# Side-chain substitutions in a minibinder against a DUF3277 domain-containing protein

The target is a DUF3277 domain-containing protein from Enterobacteriaceae.

Target sequence: MGTYSFMDVTASLVGPTGVIDLGAGSANGDAGIKVEMAGPKNTMTVGIDGEVMHNLSPAKNGSITVTLMKTSPVNKKLMQAYNAQTLSSAMWGRNTIVVRNTSSGDLVSASGVAFSQLPANSNGKDAGTMDWKFDCGKIDQQLGEF

Starting binder sequence: SFEKRIYKKEAKKLLKEVKKELKELENNKDDKKKLEKILKKAEKIINLMFKVKDTEMTEAVKLFFKDVKEDLSYELVKSLYNNIKQIHDKL

A model of the two together, with the target as the first chain:
């Protein structure tokens, strides 16, 4: 029997502008941290006689979305890094993100990371969340067990 | 502690070396050997700064240095120097 807690999730963004902690303790929103691959690994071609061909994609790109409460102090740090990195193409896409679950040993390593866009900034009845999306040139994932 | 003062002093010495090397690079920004040498010194400075805090470099920091080594530029290493110097001055 295994136990999951977001309190065991650590995450760091490291770039030419510094280090930002994104894991537990960052006032994370309910959606937490989501890692997605951009496209399918396999595509299948079926010939007219029913013969099958598999096409293996070499792409390892994807995205990471970090959801923070609007009140999180990490939002300012991310905004500052974004602004600084937009000043030069030499700094753009030069971040790395590592996400780890210390309970299971899960490890996600992302390189060639750029901010995708600034999150929506809403001022409604409830404060809501800020979704920081990162486009990642390469994602490697290793799953453990609880 | 006594060891932390040594680490901080060594990091300061390396920062001065990197600053000088960055000035020399202004006239030959495509010198890949010098860019790589500066990156190695930057990584060493960061490692020393972690030792001042009684910690070790995180996997994210190690991954960053591995990733950027594959495509270095003058502007990247200059940005690293500026950021590291700012952090060091607050120790």
């Amino acid at each position: 029997m295994g136990t999951y807690s977001f309190m065991d999730v650590t995450a760091s963004l490291v770039g030419p502008t510094g280090v930002i902690d994104l894991g537990a303790g960052s006032a994370n929103g309910d959606a937490g941290i989501k890692v997605e691959m951009a496209g399918p690994k396999n595509t299948m071609t079926v010939g007219i006689d029913g013969e099958v061909m598999h096409n293996l994609s070499p792409a390892k790109n994807g995205s990471i979305t970090v959801t923070l409460m609007k009140t999180s102090p990490v939002n300012k740090k991310l905004m500052q890094a974004y602004n600084a990195q937009t000043l030069s193409s030499a700094m753009w896409g030069r971040n790395t993100i590592v996400v780890r679950n210390t309970s299971s040993g899960d490890l996600v390593s992302a390189s060639g990371v750029a901010f995708s866009q600034l999150p929506a900034n809403s001022n409604g009845k409830d404060a809501g969340t800020m979704d920081w999306k990162f486009d990642c040139g390469k994602i490697d994932q290793q799953l453990g067990e609880f | 502690s006594f060891e932390k003062r040594i680490y901080k002093k060594e990091a300061k010495k390396l920062l001065k070396e990197v600053k000088k090397e960055l000035k020399e690079l202004e006239n030959n920004k495509d010198d890949k050997k010098k860019l790589e040498k500066i990156l190695k010194k930057a990584e060493k400075i960061i490692n020393l700064m972690f030792k001042v805090k009684d910690t070790e470099m995180t996997e994210a920091v190690k991954l960053f240095f591995k990733d950027v080594k594959e495509d270095l530029s003058y502007e990247l290493v200059k940005s690293l120097y500026n950021n590291i110097k700012q952090i060091h001055d607050k120790l």

All structures and outcomes below are computed by a structural model and, though plausible, remain untested by experiment.

## 1. Positions 60 and 79

The first candidate carries methionine in place of the binder's Ala60 and tryptophan in place of Ser79. Ala60, in the third helix, rests against target Val98 and hydrogen-bonds through its backbone to target Thr96. Ser79, in the fourth helix, hydrogen-bonds to the backbone of target Pro16.

The pair is predicted to be severely damaging, and no reliable binding arrangement emerges. Either large side chain could crowd a closely fitting site.

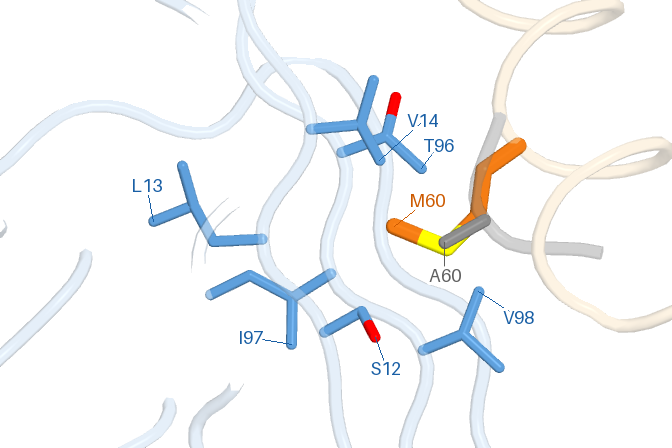
Methionine (orange) in place of Ala60 (gray), with target residues including Val14, Thr96 and Val98 in blue. The close-ups each come from a single predicted structure, whose polar contacts are dashed; only those that persist from model to model count as bonds in the text.

## 2. Position 67

Glutamate is tried in place of Asp67, a third-helix residue lying against the target's Thr96 and Ser111.

The substitution is predicted to be tolerated, with essentially no change, and the starting design remains the current lead. Glu67 touches only Ser111, while binder Leu63 loses target Ser109 and binder Leu76 loses target Arg94. Keeping the negative charge may be what makes the longer side chain acceptable.

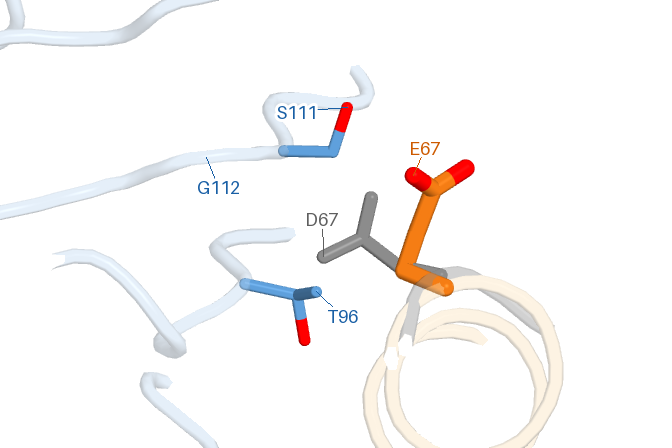
Glutamate in place of Asp67, near target Thr96 and Ser111.

## 3. Positions 60 and 75

This candidate has leucine in place of Ala60, beside target Thr96 and Val98, and asparagine in place of Glu75. From the fourth helix, Glu75 hydrogen-bonds to target Ser88 and touches target Ala90.

Heavy damage is predicted, with the binder's position left uncertain. Leucine may be too bulky, or asparagine too short to reach the target's Ser88.

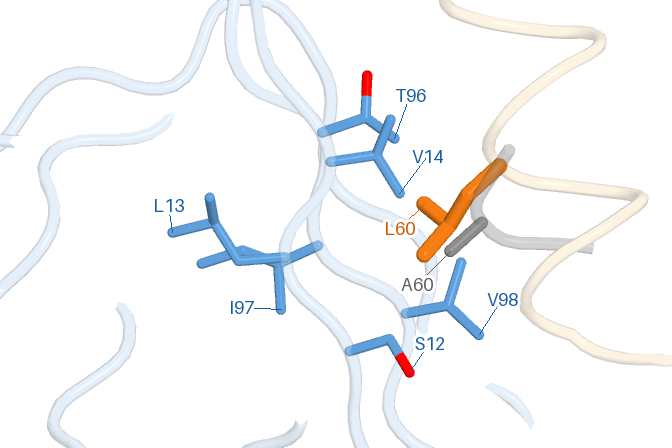
Leucine in place of Ala60, with target Val14, Thr96 and Val98.

## 4. Positions 61 and 80

Lysine in place of Val61 is combined with tyrosine in place of Leu80. Third-helix Val61 sits against target Val14, whereas fourth-helix Leu80 only grazes target Pro16.

The combination is predicted to be highly damaging and yields no dependable complex. A charge beside the target's nonpolar valine could be costly, as could fitting in the aromatic ring.

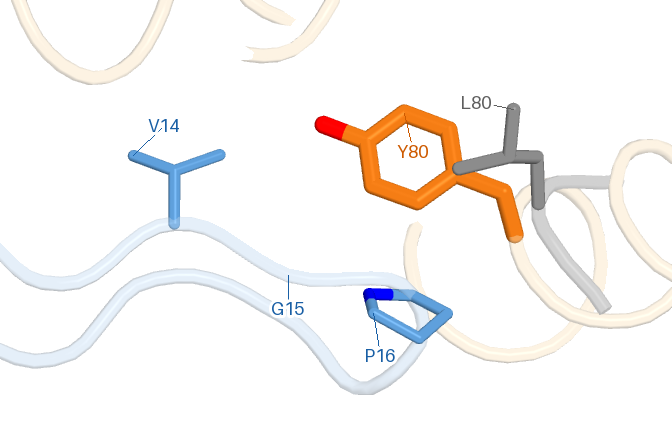
Tyrosine in place of Leu80, with target Val14, Gly15 and Pro16.

## 5. Position 63

The sole substitution is glutamine in place of Leu63, which extends from the third helix onto the target's strand residues Thr96 and Ser109.

This alone is predicted to be severely damaging: the binder no longer docks convincingly. Although its neighbours on the target carry hydroxyls, the position probably needs nonpolar packing, which an amide supplies poorly.

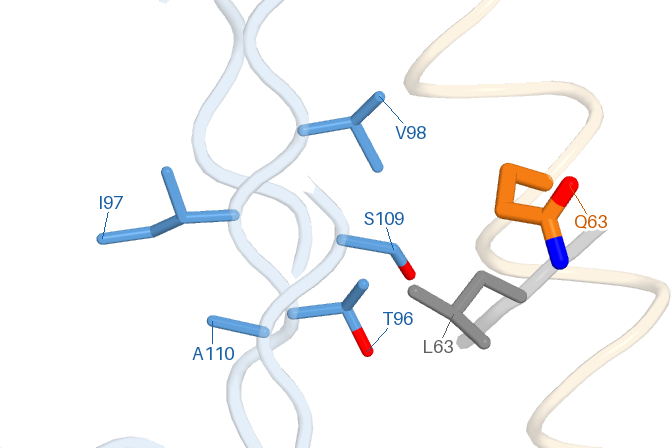
Glutamine in place of Leu63, with target Thr96, Val98 and Ser109.

## 6. Positions 61 and 64

Here the binder has tyrosine in place of Val61 and threonine in place of Phe64. Both original residues touch target Val14, and the Phe64 ring also covers target Gly15 and Pro16.

The changes are predicted to be very damaging, leaving no trustworthy interface. Threonine cannot cover the same surface as phenylalanine, and a ring added a turn earlier presumably fails to compensate or itself obstructs packing.

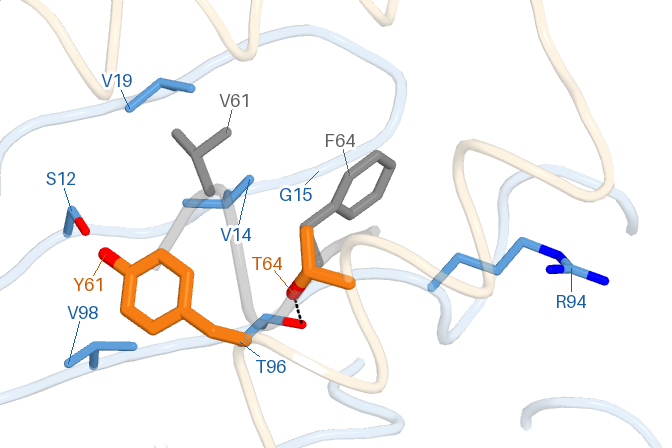
Tyrosine in place of Val61 and threonine in place of Phe64, with target Val14, Gly15 and Val19.

## 7. Positions 60 and 80

Leucine in place of Ala60, next to target Val98, now accompanies isoleucine in place of Leu80, which lightly brushes target Pro16.

The candidate is predicted to be badly damaged, with no settled placement. Enlarging residue 60 has gone poorly alongside several different substitutions, suggesting limited room there, although it is never tested alone.

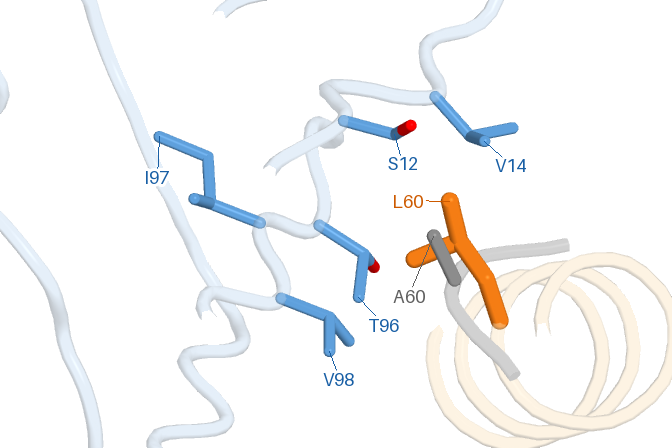
Leucine in place of Ala60, with target Ser12, Val14, Thr96 and Val98.

## 8. Positions 59 and 64

This candidate introduces proline in place of Glu59 and methionine in place of Phe64. Glu59 forms a salt bridge with target Arg100, and Phe64 lies across the target from Val14 to Pro16.

Together they are predicted to be strongly damaging, and the model finds no convincing complex. Proline removes the charge and may distort the third helix, while methionine lacks a flat ring. Either could be responsible.

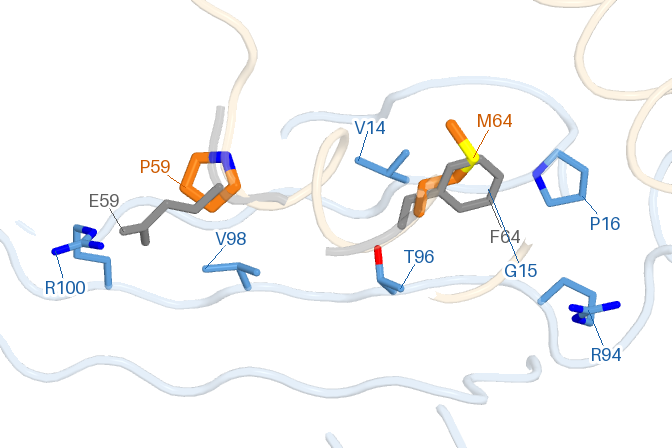
Proline in place of Glu59 and methionine in place of Phe64, laid onto the current lead's pose, with target Val14, Pro16 and Arg100.

## 9. Positions 56 and 76

Aspartate in place of Glu56 is paired with methionine in place of Leu76. Glu56, in the third helix, has no lasting contact with the target. Leu76, in the fourth, meets the target's loop residues Pro16 and Arg94.

The pair is predicted to be advantageous, and this candidate becomes the current lead. Met76 keeps the leucine's partners, and Asp56 also makes no stable contact. Elsewhere, binder Phe50 reaches target Val19 and binder Met57 reaches target Ser12 and Asp21, while binder Asp67 leaves target Ser111. The binder may seat itself a little differently, but neither substitution can be credited separately.

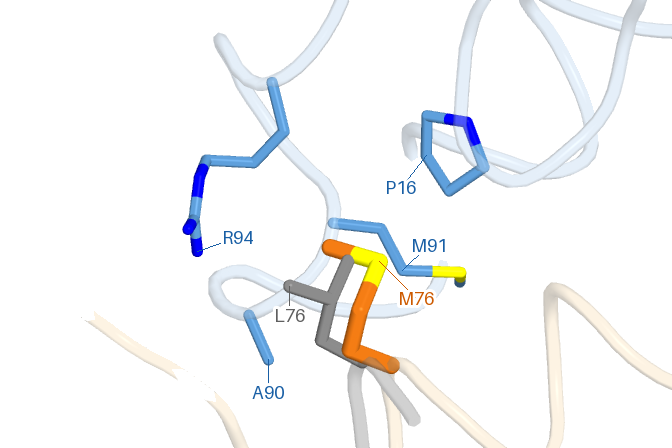
Methionine in place of Leu76, with target Pro16, Ala90, Met91 and Arg94.

## 10. Positions 67 and 88

The next candidate has serine in place of Asp67 and tyrosine in place of His88. In the current lead, Asp67 forms a salt bridge with target Arg94, while His88, in the fourth helix, has no persistent partner on the target.

The result is predicted to be markedly damaging. Ser67 scarcely reaches the arginine, and Tyr88 makes no regular target contact. Binder Asp71 gains a salt bridge to target Arg94, which apparently is not enough to compensate.

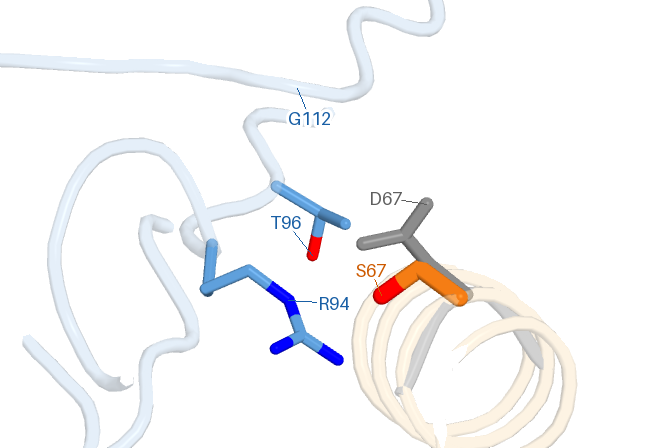
Serine in place of Asp67, with target Arg94 and Thr96.

## 11. Position 67

Serine in place of Asp67, the salt-bridge partner of target Arg94, is now tested alone.

It is predicted to be severely damaging, and the binder lacks a well-defined position. Since glutamate was tolerated in the starting design, negative charge probably matters more here than exact length.

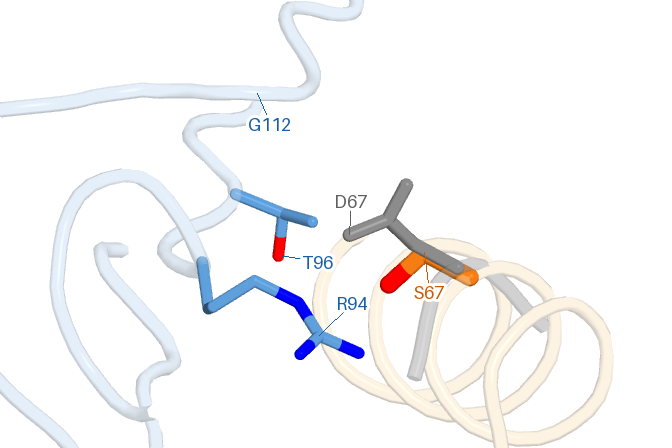
Serine in place of Asp67, beside target Arg94, Thr96 and Gly112.

## 12. Position 88

The other half of that pair is tyrosine in place of His88, a residue with no sustained target contact.

This substitution is predicted to be strongly advantageous and joins Asp56 and Met76 in the current lead. Tyr88 itself stays off the target. However, binder Asp54 gains a salt bridge with target Arg100, and binder Asp56 now touches target Thr10 and hydrogen-bonds to the backbone of target Ala11. Binder Phe50, Met57 and Leu63 lose contact with target Val19, Ser12 and Ser111, respectively. The effect seems indirect, and the contacts do not reveal how tyrosine causes it.

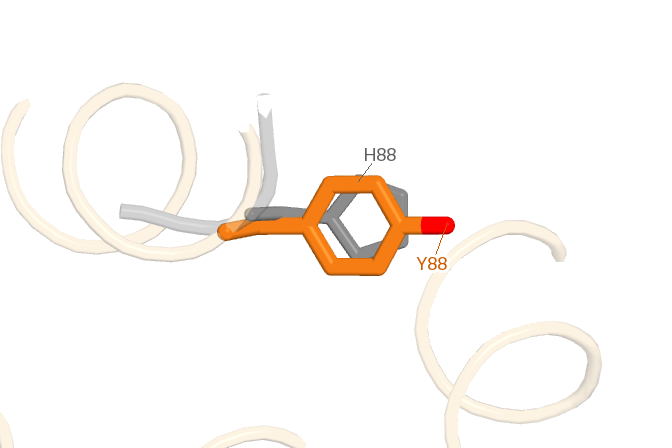
Tyrosine in place of His88, with the earlier binder laid onto the new pose and no target residue close enough to draw.

## 13. Positions 60 and 86

Glycine in place of Ala60 comes with leucine in place of Gln86. Ala60 now touches target Val14 as well as Val98 and keeps its backbone bond to target Thr96. Fourth-helix Gln86 lies against target Val19 and hydrogen-bonds to its backbone.

The prediction is that these changes are highly damaging, with no credible docked structure. Glycine removes a packing methyl and tends to loosen helices, while leucine's side chain cannot hydrogen-bond. Their separate costs are unknown.

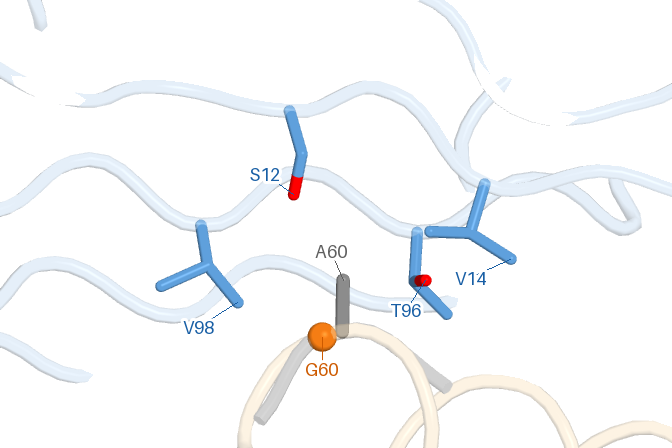
Glycine in place of Ala60, with target Val14, Thr96 and Val98.

## 14. Position 79

This candidate places histidine in place of Ser79, which nestles against target Pro16 and hydrogen-bonds to its backbone.

The exchange is predicted to be very damaging. His79 loses the proline and touches target Met91 instead. A small hydroxyl probably fits this loop where a ring cannot, consistent with the earlier candidate containing Trp79.

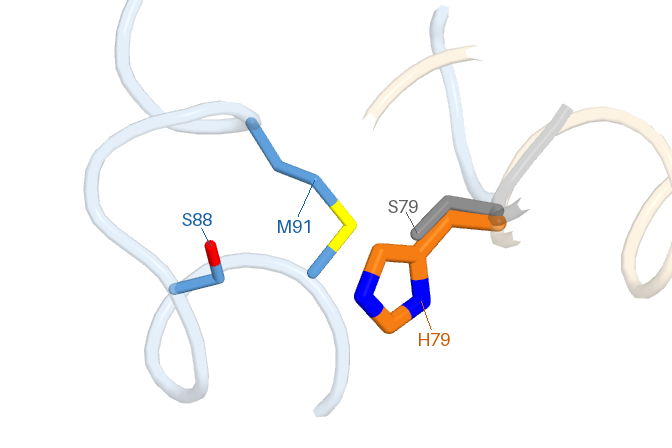
Histidine in place of Ser79, with the earlier binder laid onto the new pose, near target Ser88 and Met91.

## 15. Positions 56 and 83

Serine in place of Asp56 is tested with glutamine in place of Asn83. Asp56 now hydrogen-bonds to the target backbone at Ala11 and Ser12 and to the Ser12 side chain, and touches target Thr10, Val98 and Arg100. Fourth-helix Asn83 hydrogen-bonds to the backbone of target Gly15, amid target Val14, Gly18 and Val19.

Severe damage is predicted, and no reliable complex forms in the model. Serine may be unable to reproduce the carboxylate's bonds, and glutamine may overshoot its backbone partner.

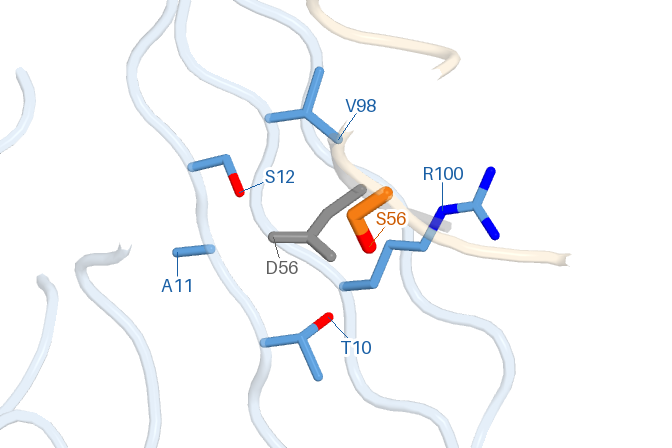
Serine in place of Asp56, laid onto the current lead's pose, with target Thr10, Ala11, Ser12 and Arg100.

## 16. Positions 56 and 76

Threonine in place of Asp56, at the target's Thr10 to Ser12 strand, is combined with tyrosine in place of Met76, which touches target Pro16 and Arg94.

The pair is predicted to be strongly damaging. Thr56 holds no lasting contact, and Tyr76 keeps target Arg94 but trades Pro16 for Ala90. Binder Asp54 loses its salt bridge to target Arg100, and binder Asp67 loses its packing and backbone bond with target Arg94. Binder Phe50 and Phe64 pick up target Val19 and Thr96, respectively, but these gains apparently cannot offset the disrupted polar contacts.

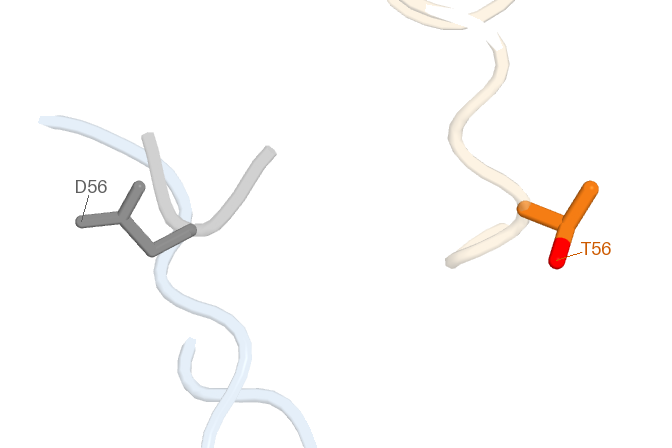
Threonine in place of Asp56, with the earlier binder laid onto the new pose and no target residue close enough to draw.

## The resulting design and what the target favors

Candidate 12 is the best overall, carrying Asp56, Met76 and Tyr88. It is predicted to be a large improvement on the starting design, with a confidently modelled interface.

Final binder sequence: SFEKRIYKKEAKKLLKEVKKELKELENNKDDKKKLEKILKKAEKIINLMFKVKDTDMTEAVKLFFKDVKEDLSYEMVKSLYNNIKQIYDKL

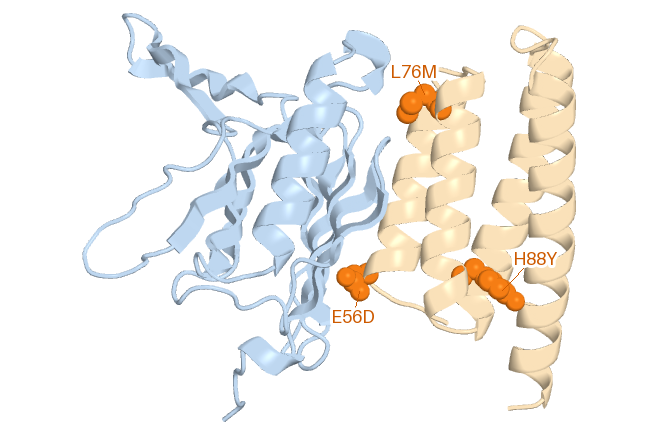
The final complex, with the target in pale blue, the binder in pale orange and the substituted side chains as orange spheres.

The predictions favor a nonpolar centre in which binder Ala60, Val61, Leu63 and Phe64 cover the target's strands around Val14, Thr96 and Val98. Acidic binder residues flank it: Asp54 pairs with target Arg100, Asp56 bonds to target Ala11 and Ser12, and Asp67 and Asp71 engage target Arg94. On the binder's fourth helix, Met76 supplies flexible packing against target Pro16, while Ser79, Asn83 and Gln86 hydrogen-bond to the target backbone at Pro16, Gly15 and Val19. Tyrosine is favored at binder position 88, despite lying outside the interface.

The clearest things to avoid in the binder are a polar amide at 63, loss of the charge at 67 and a ring at 79. Resizing Ala60, replacing Val61 or Phe64, and putting serine or threonine at 56 also look unfavorable, although that evidence comes only from paired substitutions.